Client: How can a nanobody grip a surface where charged side chains surround hydrophobic patches and exposed backbone? The target is a NUDIX hydrolase from an Anaerolineae bacterium.

Target sequence: MRQNAFPGYKKGNTPMLEPWTQLGSQDVFRNRWLHVTVDRFRLPNDQEYEYTTIRRDAAGVGVMLLDGENRLLLEREFRPPVAEVLYQIPGGLANGDEDPADCIRRELEEETGYVAGELRYLGTFFNNPASSNSQCLIYLCRDFKAGGTVHRDAAEFMTFDWHDLDWVKARVLDGTIRDRVVVCGLAYLWLAGEIR

Starting nanobody: EVQLVESGGGLVQAGGSLRLFCAASGFDFSTSLMAWLRQAPGKRREWVALIAGKTSTLYAKSVKDRFTISRDNAKNTVSLQMNSLKPEDTAIYFCAKGDGSGSSGYGSWGQGTQVTVSS

Predicted starting complex, target first:
């Protein structure tokens, strides 16, 4: 337990931060892409509570690809739910068919033609734990080469460009870059001492 | 100076359980992604499970719901609880560190511990 409690917090009157008891679960929607449940719980105070959850069996994976000039590779892709073209890092979905690092290596080559050498794990975060168990793993790659095979699905329309990190940071601050995976990836790079 | 030492392997009947342990030293364990890999005779090494942070886990489809990976950051150990074992789980099991410079994303792994599941 952290020793920096809120003002007025008394040792010995710790809030009940226990897992809730799940009483049941009901599927309320399921297709190829989305699985929604309504779960019933017993709270620590013995009240019942319903919680709607978006279930994901797969993890997102992404790669911070940095070249010799410390430029970051970003993709641009239209995202229908927000009706915008967003800046994102190359990535994919790791569903247990393969190691997440192998998944990223394959996805990078298929999307960009770059063949990754060494990959370094940077970190993992929950995408939106208030509503979903979805998580994302982020890797760093500085060791890559061109000449691989590009292969994109019919619905994948994207472009790729290298950007100076100062440009990227400014675009995060002015709201041009709003994808959380890019923001978290920058944070991991900074915390790991890979960038300033 | 990275050292990973696996233990807990052995012979077990199908349907049985076994718990593997990995003792880690020589790096900042608590910030590292840790994984279990396995290699059966004549086959490629395959990923089994990984753990990132305290509780973020992913499993290969072949072992999901039967195996549980866990870590103890105070003791610098990673464990793999293997239940409902099948003959196809027979392999050498390796503990691996996921923030290394290797081409698969694992830079270091131990010498492994043999698990043999008899029918």

Consultant: It has to cover nonpolar surface without stranding polar groups. Binding effects and structures here are computed predictions, with no experimental input. Numbering is sequential along each chain, and every mutation is in the binder.

Client: What do Gly98→Ala and Gly100→Ile do in CDR3?

Consultant: They are predicted to strengthen binding, and become the baseline. Gly100 only grazes target Leu119, whereas isoleucine rests against target Glu118. Ala98 makes no lasting contact, but binder Asp99 gains a backbone hydrogen bond with target Tyr121. Replacing two flexible glycines may steady the loop.

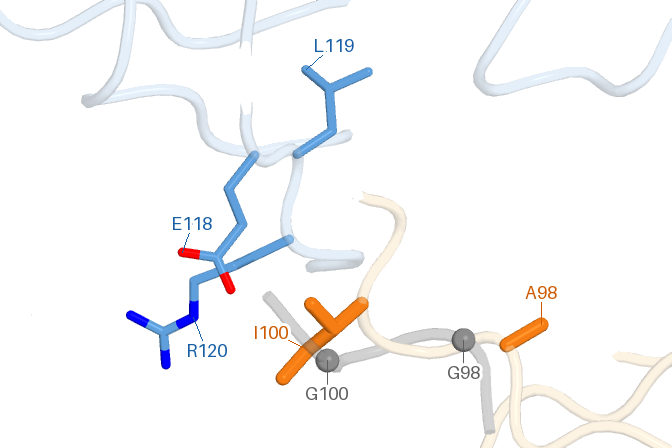
Gly98→Ala and Gly100→Ile near target Glu118, Leu119 and Arg120, with old side chains gray, new ones orange and target residues blue. Here and below, any dashes link polar atoms that lie close in one sampled model; only those that persist from model to model count as bonds in the text.

Client: And Ile100→Gly, Gly102→Ser and Ser103→Asp?

Consultant: This mutant is predicted to weaken binding. Asp103 picks up a hydrogen bond to target Arg105, but the loop loses two others there, along with packing on target Glu118 and backbone pairing with target Leu119 and Tyr121.

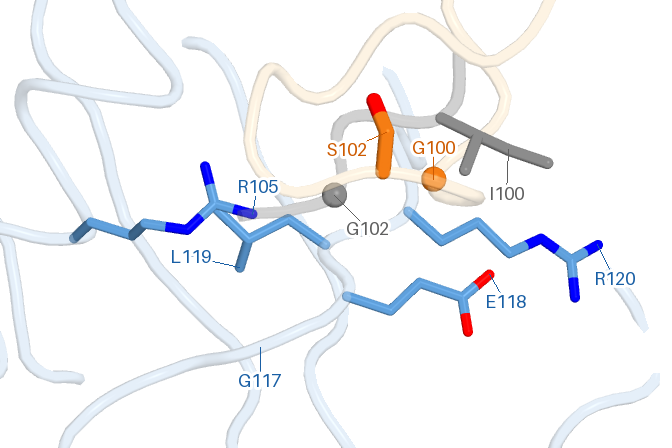
Ile100→Gly and Gly102→Ser near target Arg105 and Glu118.

Client: What about Leu33→Tyr in CDR1 with Leu58→Asn in CDR2?

Consultant: Binding is predicted to weaken greatly. The leucines cover target Tyr121, Ala59 and Leu137. Added bulk or polarity may suit that surface poorly, but the mutant cannot be placed reliably, so its contacts are unknown.

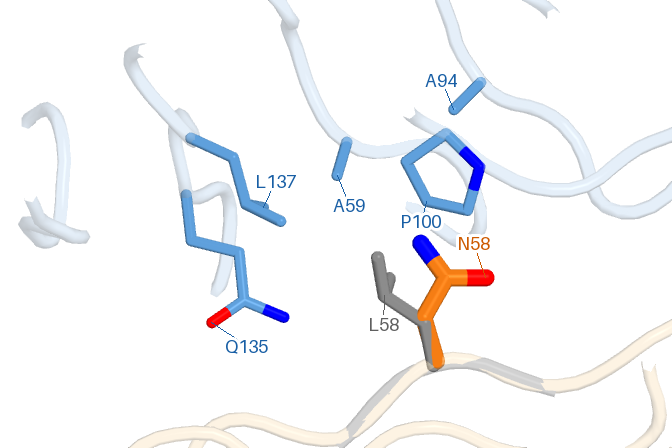
Leu58→Asn, laid onto the baseline pose, near target Ala59 and Leu137.

Client: Ile100→Gly with Ser101→Asn?

Consultant: The pair is predicted to weaken binding. Glycine gives up the packing on target Glu118, and the loop's hydrogen bonds to target Arg105, Leu119 and Tyr121 disappear.

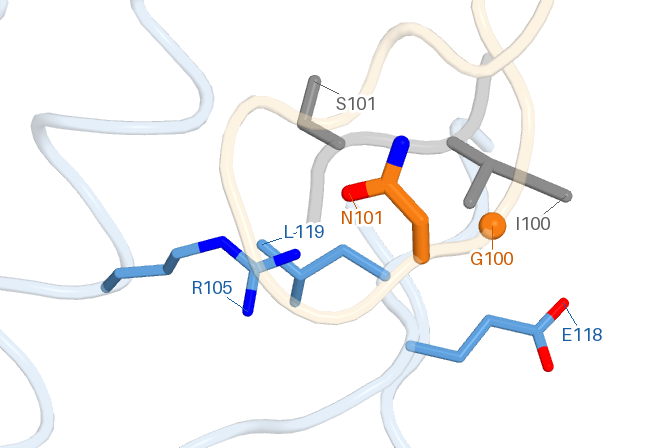
Ile100→Gly and Ser101→Asn near target Arg105 and Glu118, with the baseline laid onto the new pose.

Client: How about Ser101→Leu, Gly102→Val and Ser103→Asn?

Consultant: These are predicted to strengthen binding, and all three join the baseline. Leu101 keeps serine's backbone hydrogen bonds while nestling against target Ala101, Leu119 and Tyr139. Val102 still bonds to target Arg105, and Asn103 remains peripheral. Filling a hydrophobic hollow is a plausible cause, though leucine's contribution is not isolated.

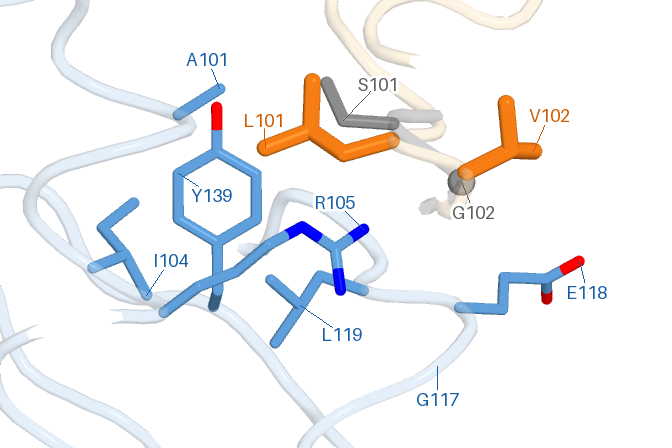
Ser101→Leu and Gly102→Val near target Ala101, Arg105, Leu119 and Tyr139.

Client: What happens with Asp99→Tyr and Leu101→Trp?

Consultant: They are predicted to weaken binding sharply, and no dependable pose emerges. Both original residues pair with the target's backbone, at Tyr121 and Leu119, where large rings may not fit.

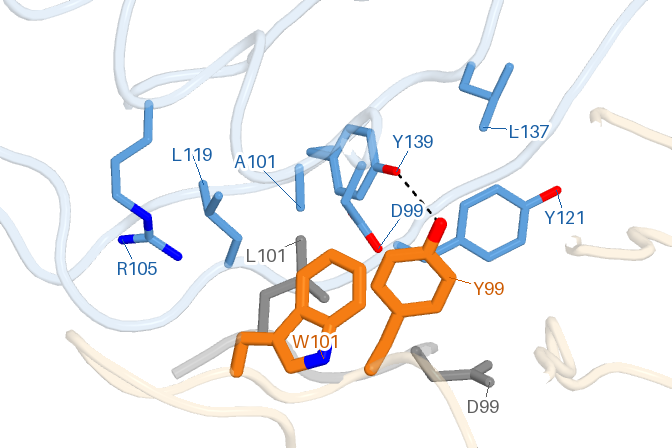
Asp99→Tyr and Leu101→Trp near target Leu119, Tyr121 and Tyr139.

Client: Ser56→Thr in CDR2 with Ile100→Ser?

Consultant: Binding is predicted to weaken. Thr56 keeps the hydrogen bond to target Gln135 and adds packing. Ser100 hydrogen-bonds to target Glu118 but loses isoleucine's packing against it and target Arg120. Covering the carbon stems of these charged residues may matter more than bonding to them.

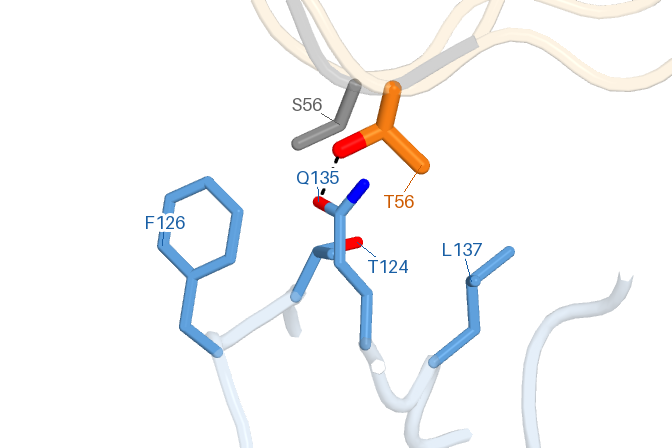
Ser56→Thr near target Thr124 and Gln135.

Client: And Leu33→Ile, Leu58→Met and Leu101→Val?

Consultant: Predicted binding is essentially unchanged, so the baseline stays. Ile33 still meets target Tyr121, and Met58 fits more closely against target Ala59, Pro100 and Leu137. The shorter Val101 keeps its packing on target Ala101 but not Leu119 or Tyr139. Gains and losses may cancel.

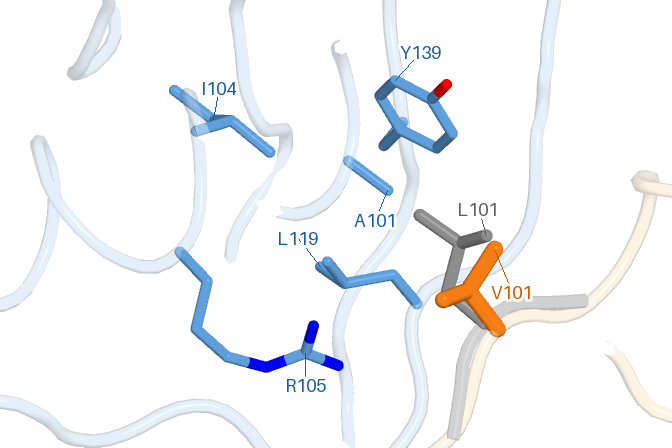
Leu101→Val near target Ala101, Leu119 and Tyr139.

Client: What of Ala52→Ser and Lys54→Gly in CDR2?

Consultant: This mutant is predicted to strengthen binding and becomes the baseline. Local contacts do not explain it: position 52 loosens against target Thr124, and position 54 has no stable contact either way. Elsewhere, binder Leu58 gains packing on target Leu137, and backbone hydrogen bonds from framework Lys61 and Ser62 to target Asp97 replace a salt bridge.

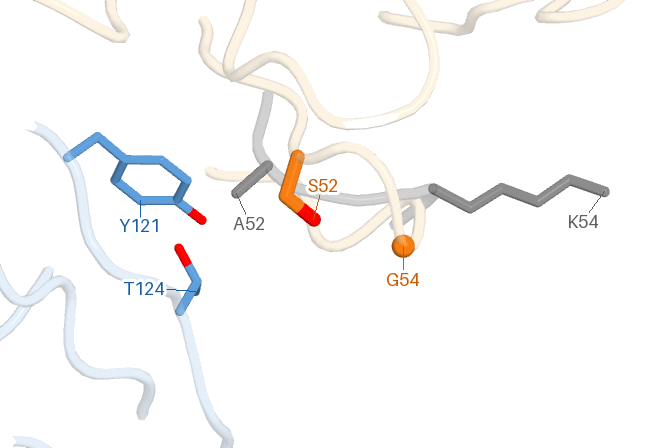
Ala52→Ser and Lys54→Gly with target Tyr121 and Thr124.

Client: Leu50→Ile and Ser56→Tyr, also in CDR2?

Consultant: Together they are predicted to weaken binding greatly. Ile50 still meets target Pro100 and Tyr56 settles against target Thr124, but the framework loses its hydrogen bonds to target Asp97 and packing on target Asp57. The altered shapes may shift the nanobody's seating.

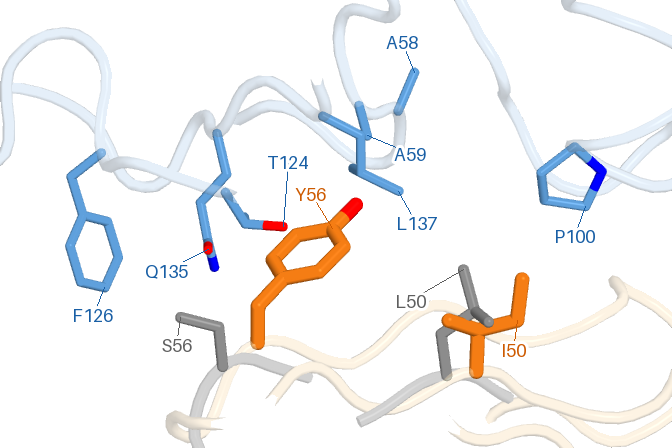
Leu50→Ile and Ser56→Tyr near target Pro100 and Thr124.

Client: How do Ser52→Trp and Asp99→Ile fare?

Consultant: Binding is predicted to weaken severely, with no trustworthy pose. Tryptophan may crowd target Tyr121 and Thr124, which serine only brushes, or branched isoleucine may disturb binder Asp99's former backbone pairing.

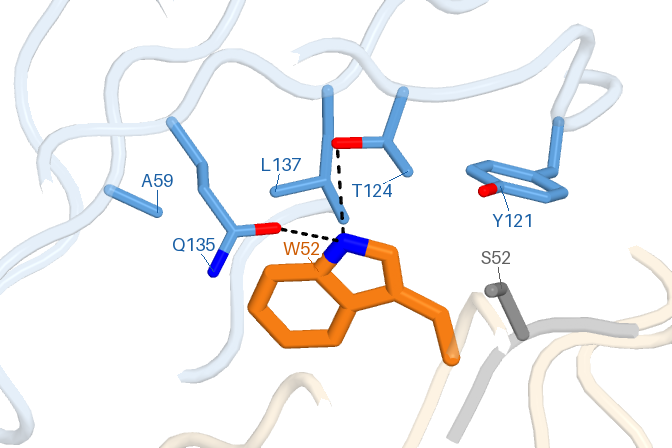
Ser52→Trp near target Tyr121 and Thr124.

Client: Thr57→Pro in CDR2, with Ile100→Gly and Leu101→Ser?

Consultant: These are predicted to weaken binding greatly. Pro57 preserves the backbone hydrogen bond to target Gln135, but positions 100 and 101 lose their packing and the pairing with target Leu119. Ser101's new hydrogen bond to target Asp102 apparently cannot compensate.

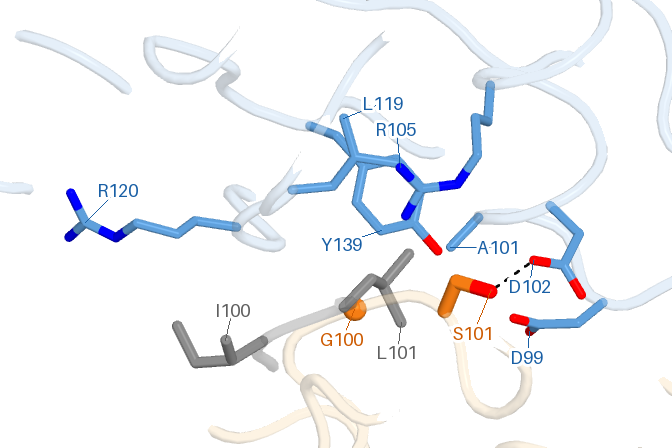
Ile100→Gly and Leu101→Ser near target Asp102, Leu119 and Tyr139.

Client: And just Ile100→Gly with Leu101→Ser?

Consultant: That too is predicted to weaken binding greatly, so the loss does not require proline. The small replacements merely skim target Leu119 and Arg105, which supports a role for hydrophobic bulk here.

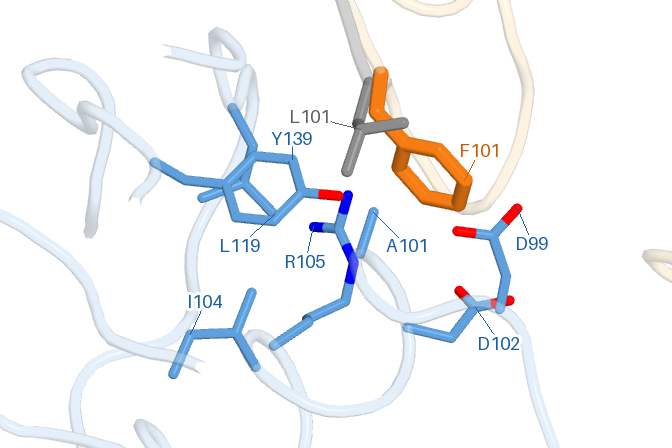
Leu101→Phe near target Asp99, Ala101, Asp102 and Arg105.

Client: That question skips Leu33→Thr with Leu101→Phe, which comes just before it. How does that mutant fare?

Consultant: It is predicted to weaken binding sharply. Thr33 still touches target Tyr121. Phe101 retains its backbone pairing and contact with target Ala101, but trades packing on target Leu119 and Tyr139 for the target's charged Asp99, Asp102 and Arg105. The ring may be too large for the hollow.

Client: Returning to Ile100→Gly with Leu101→Ser, what happens beyond CDR3?

Consultant: The large predicted weakening comes with distant changes. Binder Leu58 leaves target Leu137, and the framework swaps its hydrogen bonds to target Asp97 for packing contacts nearby.

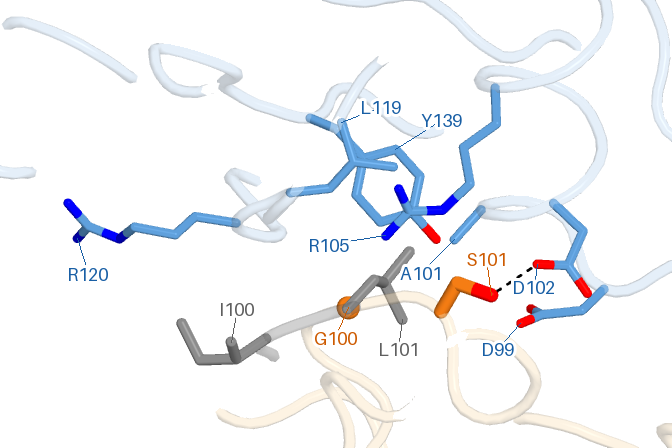
Ile100→Gly and Leu101→Ser near target Arg105, Leu119 and Arg120.

Client: What about Leu33→Ser and Ser52→Thr?

Consultant: Binding is predicted to weaken greatly. Ser33 still contacts target Tyr121 and Thr52 stays marginal, so local contacts explain little. Elsewhere, binder Leu50 leaves target Pro100, and binder Ala98 loses a backbone hydrogen bond to target Tyr139.

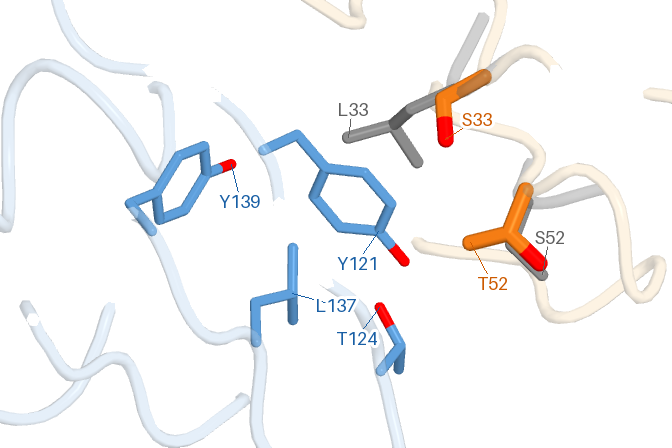
Leu33→Ser and Ser52→Thr near target Tyr121 and Thr124.

Client: And Leu50→Tyr, Ser56→Gly and, in CDR3, Tyr106→Phe?

Consultant: This mutant is predicted to weaken binding. Phe106 lacks the hydroxyl that bonds to target Asp99, although Tyr50 now bonds there while still covering target Pro100. Gly56 makes no lasting contact, and binder Ala98's bond to target Tyr139 disappears. No single mutation can be blamed.

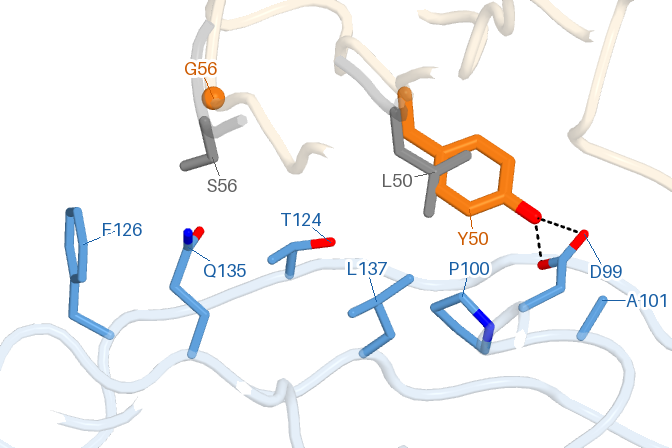
Leu50→Tyr and Ser56→Gly near target Asp99, Pro100 and Gln135.

Client: Which design comes out best overall?

Consultant: The one carrying Ala52→Ser, Lys54→Gly, Gly98→Ala, Gly100→Ile, Ser101→Leu, Gly102→Val and Ser103→Asn. It has a confidently modelled interface and is predicted to bind far more strongly than the start.

Final sequence: EVQLVESGGGLVQAGGSLRLFCAASGFDFSTSLMAWLRQAPGKRREWVALISGGTSTLYAKSVKDRFTISRDNAKNTVSLQMNSLKPEDTAIYFCAKADILVNSGYGSWGQGTQVTVSS

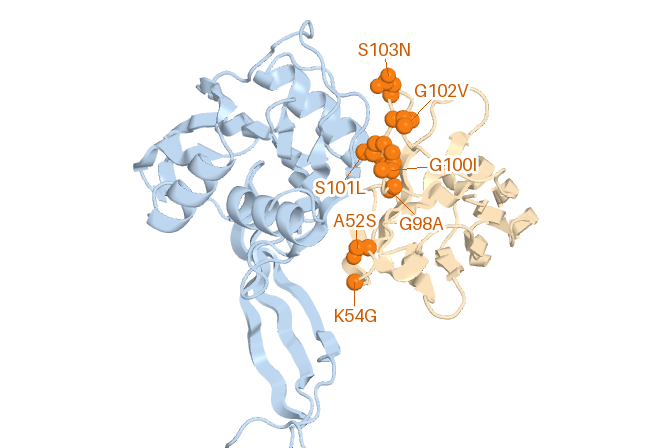
The final complex, with the target pale blue, the binder pale orange and side chains that differ from the start as orange spheres.

Client: So what does this target want from a binder?

Consultant: The predictions favor a CDR3 whose backbone at 99 and 101 pairs with target Tyr121 and Leu119. They favor aliphatic side chains there too: Ile100 across target Glu118 and Arg120, and Leu101 among target Ala101, Leu119 and Tyr139. Hydrophobic binder residues Leu33, Trp47, Leu50 and Leu58 cover target Tyr121, Pro100 and Leu137, while hydrogen bonds reach target Asp97, Asp99, Arg105 and Gln135.

Because the mutations come in groups, single-position rules are inferences. Still, the predictions favor avoiding glycine or serine at 100, small polar residues at 33 and 101, and aromatic rings at 33, 52, 56, 99 and 101.